The target is procollagen-lysine,2-oxoglutarate 5-dioxygenase 2 from Percomorphaceae, possibly just one domain of it.

Target sequence: MSACRLLCLLALSFLQSSVWAGPLSPAGPEELLSKFSRLSHRVVFSAEGFCWPDQRLANKYPEVHSGKRYLNSGGFMGFASDLSLMVQQWKYKDNDDDQLFYTKIYLDRVQRTKFNMTLDHRSNLPT

Starting minibinder: MPRYIDIDFLDDPEPPPLSEAEEVVRAVLRDMGDDDIIDFVPRLSDGVRRLILIKGDEVVAFRKTKEEARLVKRALREALRERQ

Predicted structure:
């Protein structure tokens, strides 16, 4: 049994009597997965109304009729395989803000299609 | 109903070093399969951040303070980069 699974099993046995939805309601995981599924994409990033850190990229974003237009890397949801492949392209320093990295992938139509990326323009995923 | 595991270090009067939390995140992510889902939640109303790992019917969650969120995000990125 791997060390990861042992740690998870120990945490389960220790916390099971006090397991609770906490800030996550009893419907939290099911609601989260349902809303993620409705977005119909494998990778979803949060969106915001300000293009940062490189404002010159703002006009490269597709227009939106409602909601927030620009990628926000402060929140995201996706399959581990796609996120892993994206992150394996990382060439920046470890302490750099990752928002420019994900923004450039999103703005590249070939890469955006490859990873099936979209933005949560209307904040449908729970926060 | 998937089982939810909520590991909360915020109430510990002497929380573990962040290096230990990073190692737990790395260990869990190393064992995740390709179809498992990762959700990094930007903020709850009280400023708490979450990393949620959904593995089949099992859910493992880590709650971190605002100050720790960047380190958890870095640990997540490094663990994803190291996946086979």

All structures and mutation effects here are computed predictions, not measurements.

## Candidate 1

The binder's Asp39 rests against target Leu32 and Met77, and its Arg83 makes a backbone hydrogen bond to target Gln88. True or false: mutating aspartate 39 to isoleucine and arginine 83 to leucine strengthens predicted binding?

False; it is essentially unchanged, so the starting sequence remains the working design. Ile39 keeps the same neighbors, while Leu83 moves to target Ala80 and Ser84. Neither original charge seems essential.

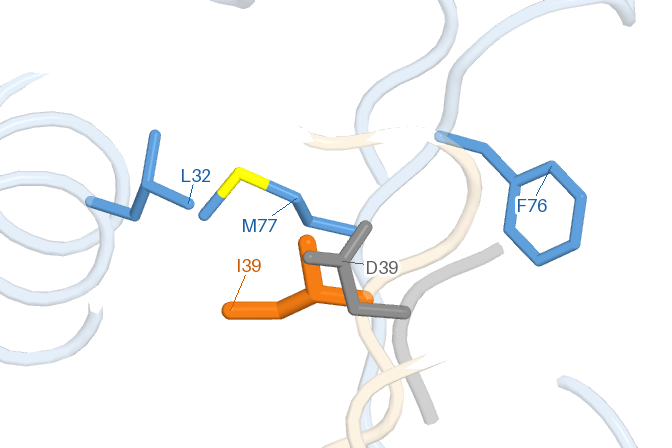
Aspartate 39 to isoleucine near target Leu32, Phe76 and Met77, with the old side chain gray, the new one orange and the target blue. Each close-up shows one of several predicted models, with close polar atoms joined by dashes; the text goes by what most predictions agree on, which may be fewer bonds.

## Candidate 2

Binder Asp6 has no steady contact, Phe40 lies against target Gly74 and Phe76, and Arg81 meets target Gln88 and Trp90 and salt-bridges Asp94. Would you call aspartate 6 to glutamate, phenylalanine 40 to alanine and arginine 81 to lysine a gain or a loss?

Seemingly a large loss in predicted binding, with no reliable pose. Removing an aromatic ring and arginine's broad charged tip may cost too much together.

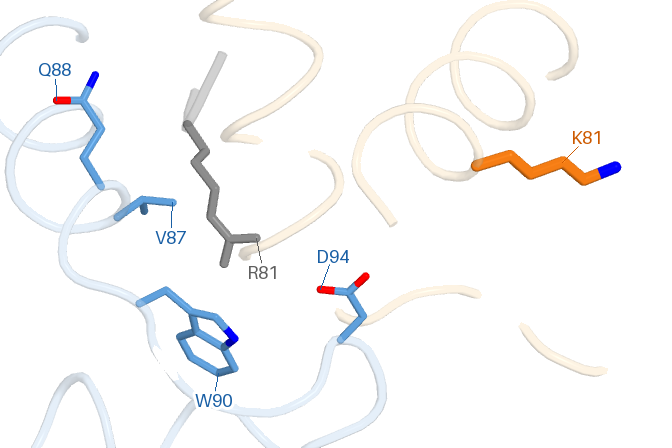
Arginine 81 to lysine, overlaid on the earlier pose by target Gln88, Trp90 and Asp94.

## Candidate 3

With only phenylalanine 40 to alanine and arginine 81 to lysine, at those same contacts, is the binder stronger or weaker than the working design?

Far weaker, by prediction, and again not confidently placed. The pair does the damage without the mutation at position 6, though their shares cannot be separated.

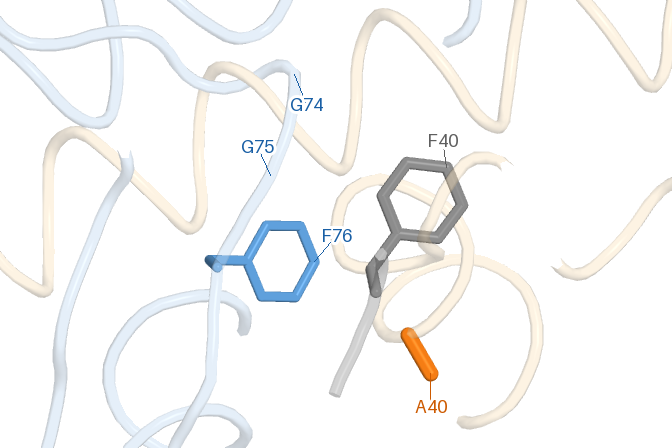
Phenylalanine 40 to alanine, overlaid on the earlier pose by target Gly74, Gly75 and Phe76.

## Candidate 4

Besides Phe40 on target Phe76, the binder has Ile52 on target Leu24 and Leu80 on target Leu83, Ser84 and Val87. True or false: with phenylalanine 40 to asparagine, isoleucine 52 to valine and leucine 80 to arginine, predicted binding falls?

True, steeply, and no dependable pose emerges. Putting polar and charged groups against greasy surfaces is a plausible cause.

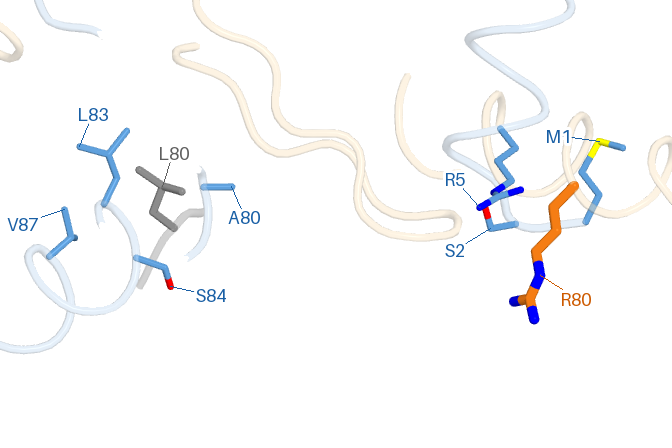
Leucine 80 to arginine, overlaid on the earlier pose near target Leu83, Ser84 and Val87.

## Candidate 5

Binder Phe40 pairs its backbone with target Phe76, Pro42 touches target Gly75 and Thr127, and Arg49 has no steady partner. True or false: phenylalanine 40 to alanine, proline 42 to phenylalanine and arginine 49 to asparagine strengthen predicted binding?

True, it improves, and this becomes the working design. Ala40 keeps the pairing, Phe42 adds a backbone hydrogen bond to target Gly74, and Asn49 stays off the interface. Unlike proline, phenylalanine has a backbone NH, which may extend the strand pairing. Alanine at 40 is evidently acceptable in this company.

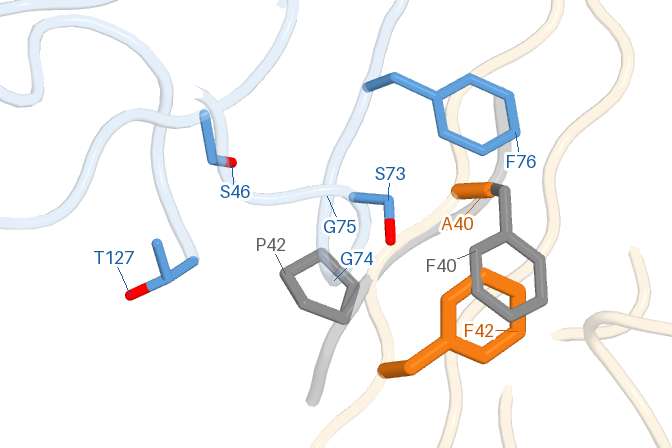
Phenylalanine 40 to alanine and proline 42 to phenylalanine, near target Gly74, Gly75 and Phe76.

## Candidate 6

Binder Asp12 makes no lasting contact, while Lys73 hydrogen-bonds to target Ser73 and salt-bridges Asp98. Do you see aspartate 12 to glutamate with lysine 73 to leucine as a gain or a loss?

Apparently a large predicted loss, leaving the pose uncertain. Leucine can make neither polar interaction, so it is the likelier cause.

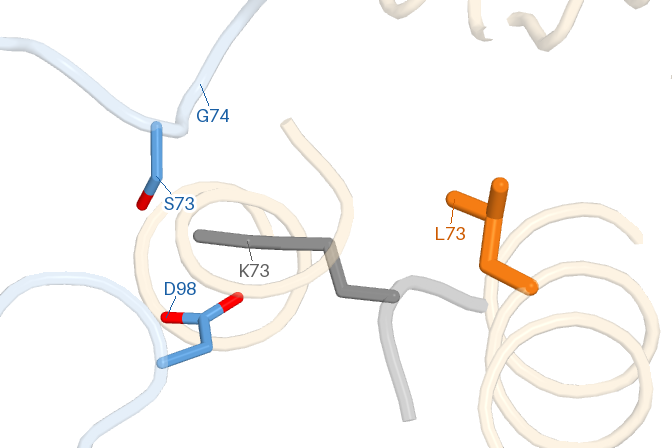
Lysine 73 to leucine, overlaid on the earlier pose by target Ser73 and Asp98.

## Candidate 7

Binder Asp6 grazes target Trp20, Ala40 sits on target Phe76, and Arg50 hydrogen-bonds to the backbone of target Pro126. Do aspartate 6 to isoleucine, alanine 40 to serine and arginine 50 to isoleucine make a stronger or weaker binder?

Much weaker, as modelled, with no trustworthy pose. Isoleucine cannot replace Arg50's hydrogen bond, and serine's hydroxyl may sit poorly against the target's ring.

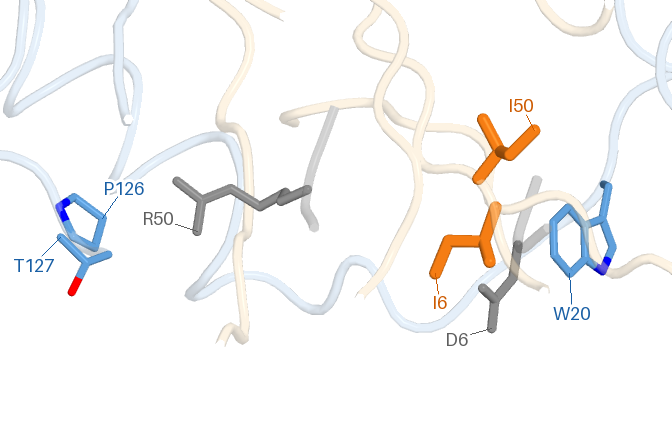
Aspartate 6 to isoleucine and arginine 50 to isoleucine, overlaid on the earlier pose with target Trp20, Pro126 and Thr127.

## Candidate 8

Neither Pro2 in the binder's first helix nor Asp57 in a loop steadily touches the target. True or false: with proline 2 to glutamate and aspartate 57 to glycine, predicted binding drops?

False; it is far better, and this becomes the working design. Glu2 still has no partner and Gly57 only brushes target Leu33, so their contacts do not explain the gain. Glycine may ease the turn between binder strands. As the pose shifts, binder Phe42 reaches target Phe76, and binder Asp34 regains a backbone pairing with target Ser81.

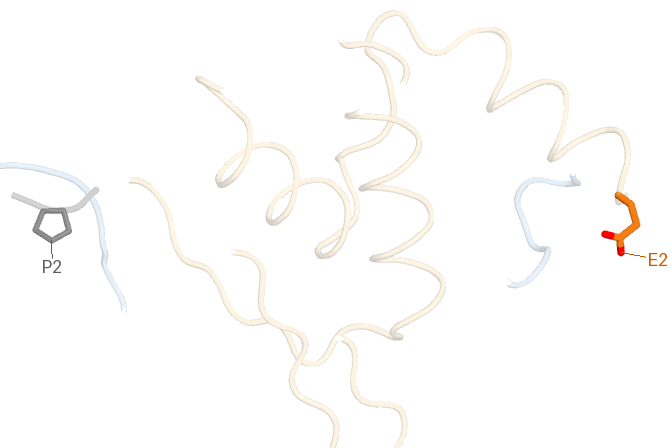
Proline 2 to glutamate, with the old binder overlaid on the new pose and no target residue close enough to draw.

## Candidate 9

Binder Met32 touches target Ala80, Phe62 touches target Pro26, and Arg77 meets target Val87, Trp90 and the Asp94 backbone. True or false: methionine 32 to valine, phenylalanine 62 to lysine and arginine 77 to lysine strengthen predicted binding?

False; it hardly changes, and the working design stays. Val32 grazes Ala80, Lys62 leaves Pro26, and Lys77 keeps only Val87. The lost contacts seem dispensable, or are offset by new ones such as binder Arg83's hydrogen bond to target Ser84.

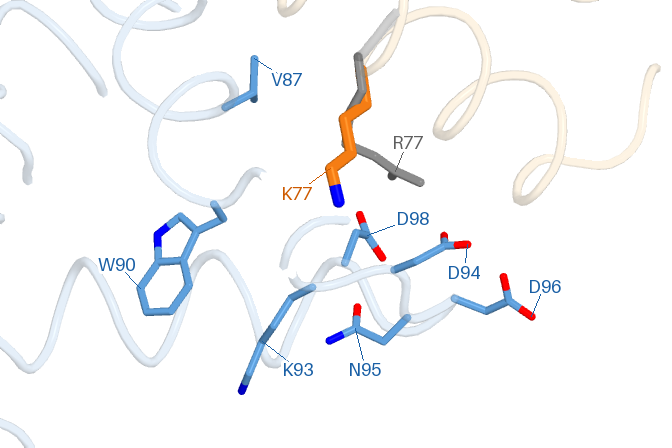
Arginine 77 to lysine, near target Val87, Trp90 and Asp94.

## Candidate 10

On neighboring binder strands, Ile54 leans on target Leu33 and Phe62 on target Pro26. Is isoleucine 54 to alanine with phenylalanine 62 to tyrosine a gain or a loss, in your view?

Seemingly a heavy loss in computed binding. Ala54 still reaches Leu33, while Tyr62 loses Pro26. Candidate 9 gave up Pro26 without net cost, so suspicion falls on the reduced hydrophobic bulk at 54.

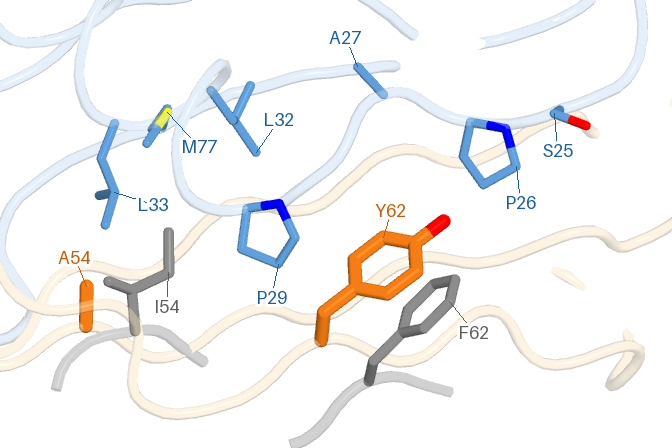
Phenylalanine 62 to tyrosine and isoleucine 54 to alanine, near target Pro26, Pro29 and Leu33.

## Candidate 11

Binder Arg43 skims target Thr127, Arg50 bonds to the target's Pro126 backbone, and Ile52 skims target Leu32. Is the binder stronger or weaker with arginine 43 to leucine, arginine 50 to glutamine and isoleucine 52 to glycine?

Far weaker, the prediction says. None of the new residues holds a contact. Glutamine may be too short to reach Pro126, and glycine may destabilize the binder's strand.

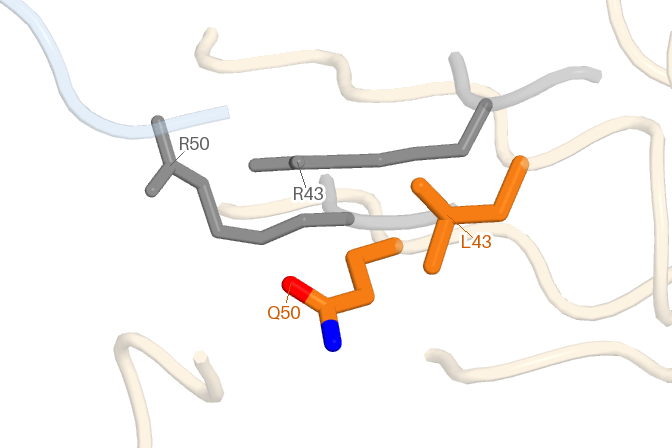
Arginine 50 to glutamine and arginine 43 to leucine, with the old binder overlaid on the new pose and no target residue within drawing range.

## Candidate 12

Binder Asp39 lies on target Leu32 and Met77, Lys73 engages target Ser73 and Asp98, and Arg83 brushes target Ser84. True or false: with aspartate 39 to isoleucine, lysine 73 to arginine and arginine 83 to methionine, predicted binding suffers?

True, badly. Arg73 keeps the salt bridge but loses the Ser73 hydrogen bond, and Met83 makes only glancing contact. Ile39 now pairs with target Gly78, previously binder Ile38's partner, suggesting the strand has slipped out of register. Ile39 caused no such slip in candidate 1, so context probably matters.

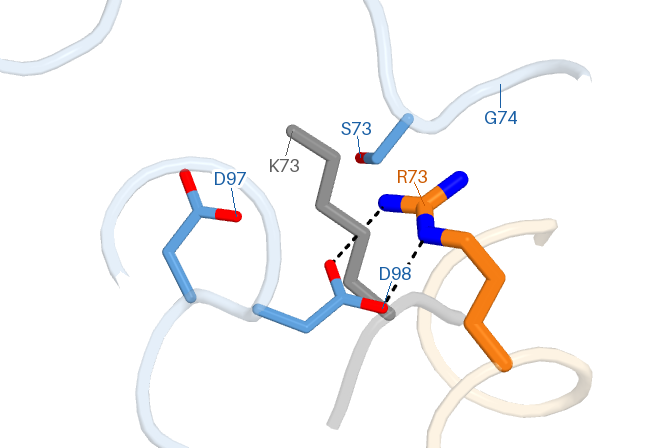
Lysine 73 to arginine, near target Ser73 and Asp98.

## Candidate 13

Binder Ile38 pairs with target Gly78 and nestles against Ala80 and Leu83, while binder Asp39 faces target Leu32 and Met77. True or false: isoleucine 38 to leucine and aspartate 39 to phenylalanine strengthen predicted binding?

False; it weakens. Phe39 additionally reaches target Pro126 and Thr127, but Leu38 loses Ala80 and binder Lys73 loses its salt bridge. The bulky ring may displace the binder, or leucine may suit the strand less than isoleucine.

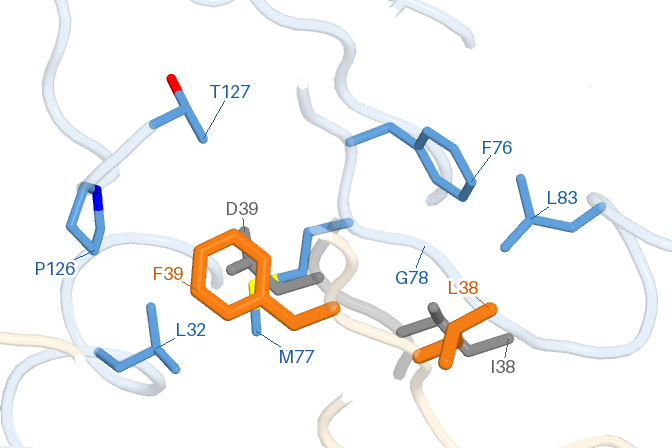
Isoleucine 38 to leucine and aspartate 39 to phenylalanine, near target Leu32, Met77, Gly78 and Leu83.

## Candidate 14

Binder Arg43 and Ile52 lightly touch target Thr127 and Leu32 respectively, and Leu80 fits against target Leu83 and Val87. Would you expect a gain or a loss from arginine 43 to lysine, isoleucine 52 to valine and leucine 80 to tyrosine?

Seemingly a loss in modelled binding. Lys43 and Val52 lose contact. Tyr80 keeps its hydrophobic neighbors but not Leu80's backbone hydrogen bond to target Ser84, and binder Arg81 leaves target Val87. The larger ring may push the helices apart.

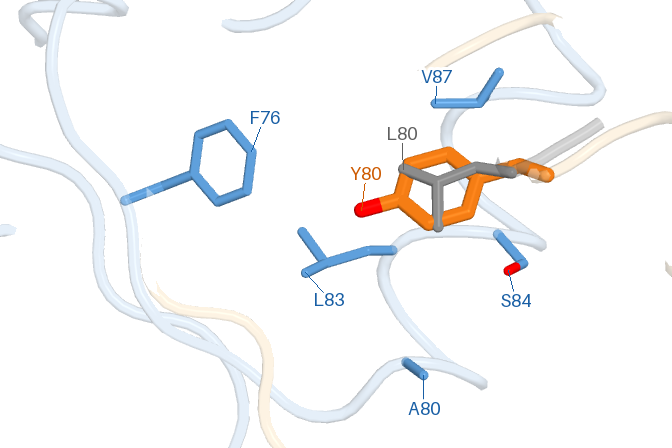
Leucine 80 to tyrosine, near target Leu83, Ser84 and Val87.

## Candidate 15

On the binder's last helix, Arg77 lies across target Val87 and Trp90, and Leu80 across target Leu83 and Val87. Do arginine 77 to histidine and leucine 80 to histidine give a stronger or weaker binder?

A far weaker one, by prediction. Neither histidine keeps a steady contact. Their rigid polar rings are probably poor substitutes for aliphatic chains on this hydrophobic patch.

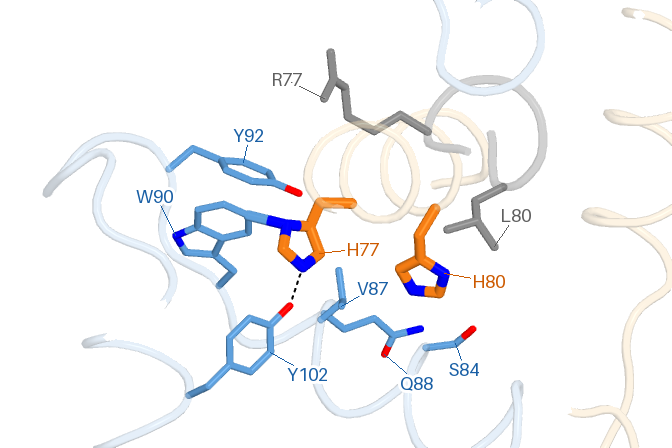
Arginine 77 to histidine and leucine 80 to histidine, with the old binder overlaid on the new pose near target Ser84, Val87 and Trp90.

## Candidate 16

Binder Leu76 rests on target Phe76, and binder Glu78 sits near the like-charged target Asp94. True or false: with leucine 76 to phenylalanine and glutamate 78 to arginine, predicted binding declines?

True, sharply. The new phenylalanine still meets target Phe76, while Arg78 scarcely reaches Asp94 and forms no salt bridge. The ring may crowd the interface, though the contacts do not account for so large a drop.

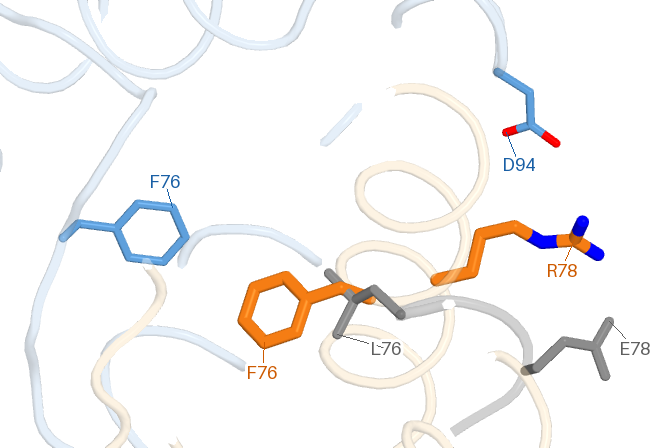
Leucine 76 to phenylalanine and glutamate 78 to arginine, with the old binder overlaid on the new pose by target Phe76 and Asp94.

## Candidate 17

Binder Asp36 and Ala40 pair their backbones with target Ala80 and Phe76 respectively, and Leu80 covers target Leu83 and Val87. True or false: aspartate 36 to glycine, alanine 40 to leucine and leucine 80 to serine strengthen predicted binding?

False; it weakens greatly. Those pairings survive, but Ser80 trades the hydrophobic patch for target Ser84 and Gln88, and binder Asp34 leaves target Ser81. Lost packing and a floppier loop could both contribute.

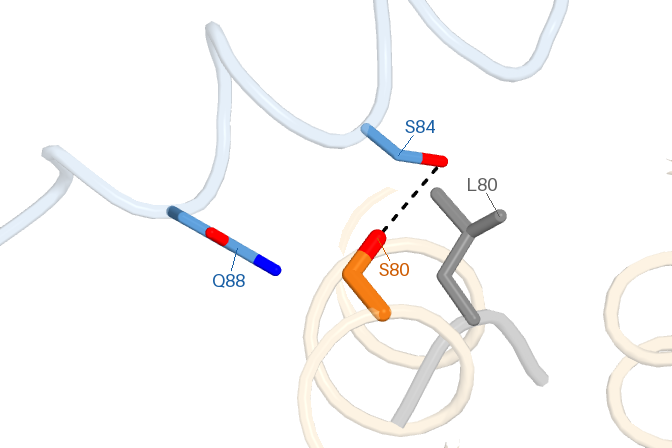
Leucine 80 to serine, with the old binder overlaid on the new pose near target Ser84 and Gln88.

## What does this target want?

Candidate 8 is the best design, predicted to bind far better than the start. It carries Glu2, Ala40, Phe42, Asn49 and Gly57.

Final sequence: MERYIDIDFLDDPEPPPLSEAEEVVRAVLRDMGDDDIIDAVFRLSDGVNRLILIKGGEVVAFRKTKEEARLVKRALREALRERQ

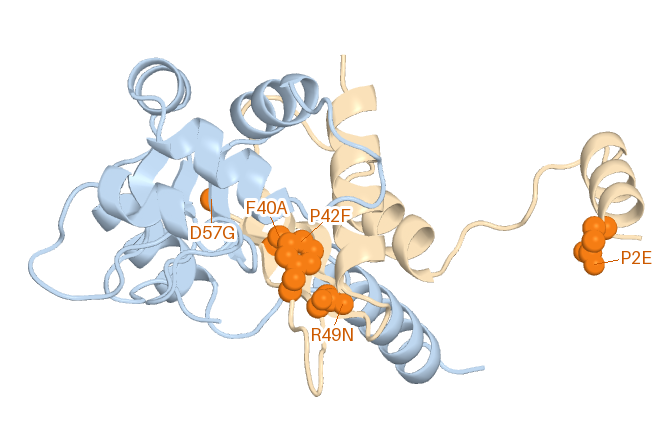
The final complex, with the target pale blue, the binder pale orange and the mutated side chains as orange spheres.

The predictions favor a binder whose residues 34 to 42 run along the target from Ser81 to Gly74, held by backbone hydrogen bonds. Isoleucines at binder positions 37 and 38 supply hydrophobic packing, and alanine at 40 works alongside phenylalanine at 42.

On the binder's last helix, they favor leucine at 76 against target Phe76 and at 80 against target Leu83 and Val87, lysine at 73 for target Ser73 and Asp98, arginine or lysine at 77, and arginine at 81 by target Trp90. Elsewhere, they favor the binder's Arg50 reaching target Pro126, its Ile54 on target Leu33, and Glu2 with Gly57.

They disfavor polar or aromatic replacements for binder Leu80, added rings at 39 or 76, shrinking 52 or 54, and replacing Arg50 or Lys73. Because mutations always come in groups, each of these preferences is an inference.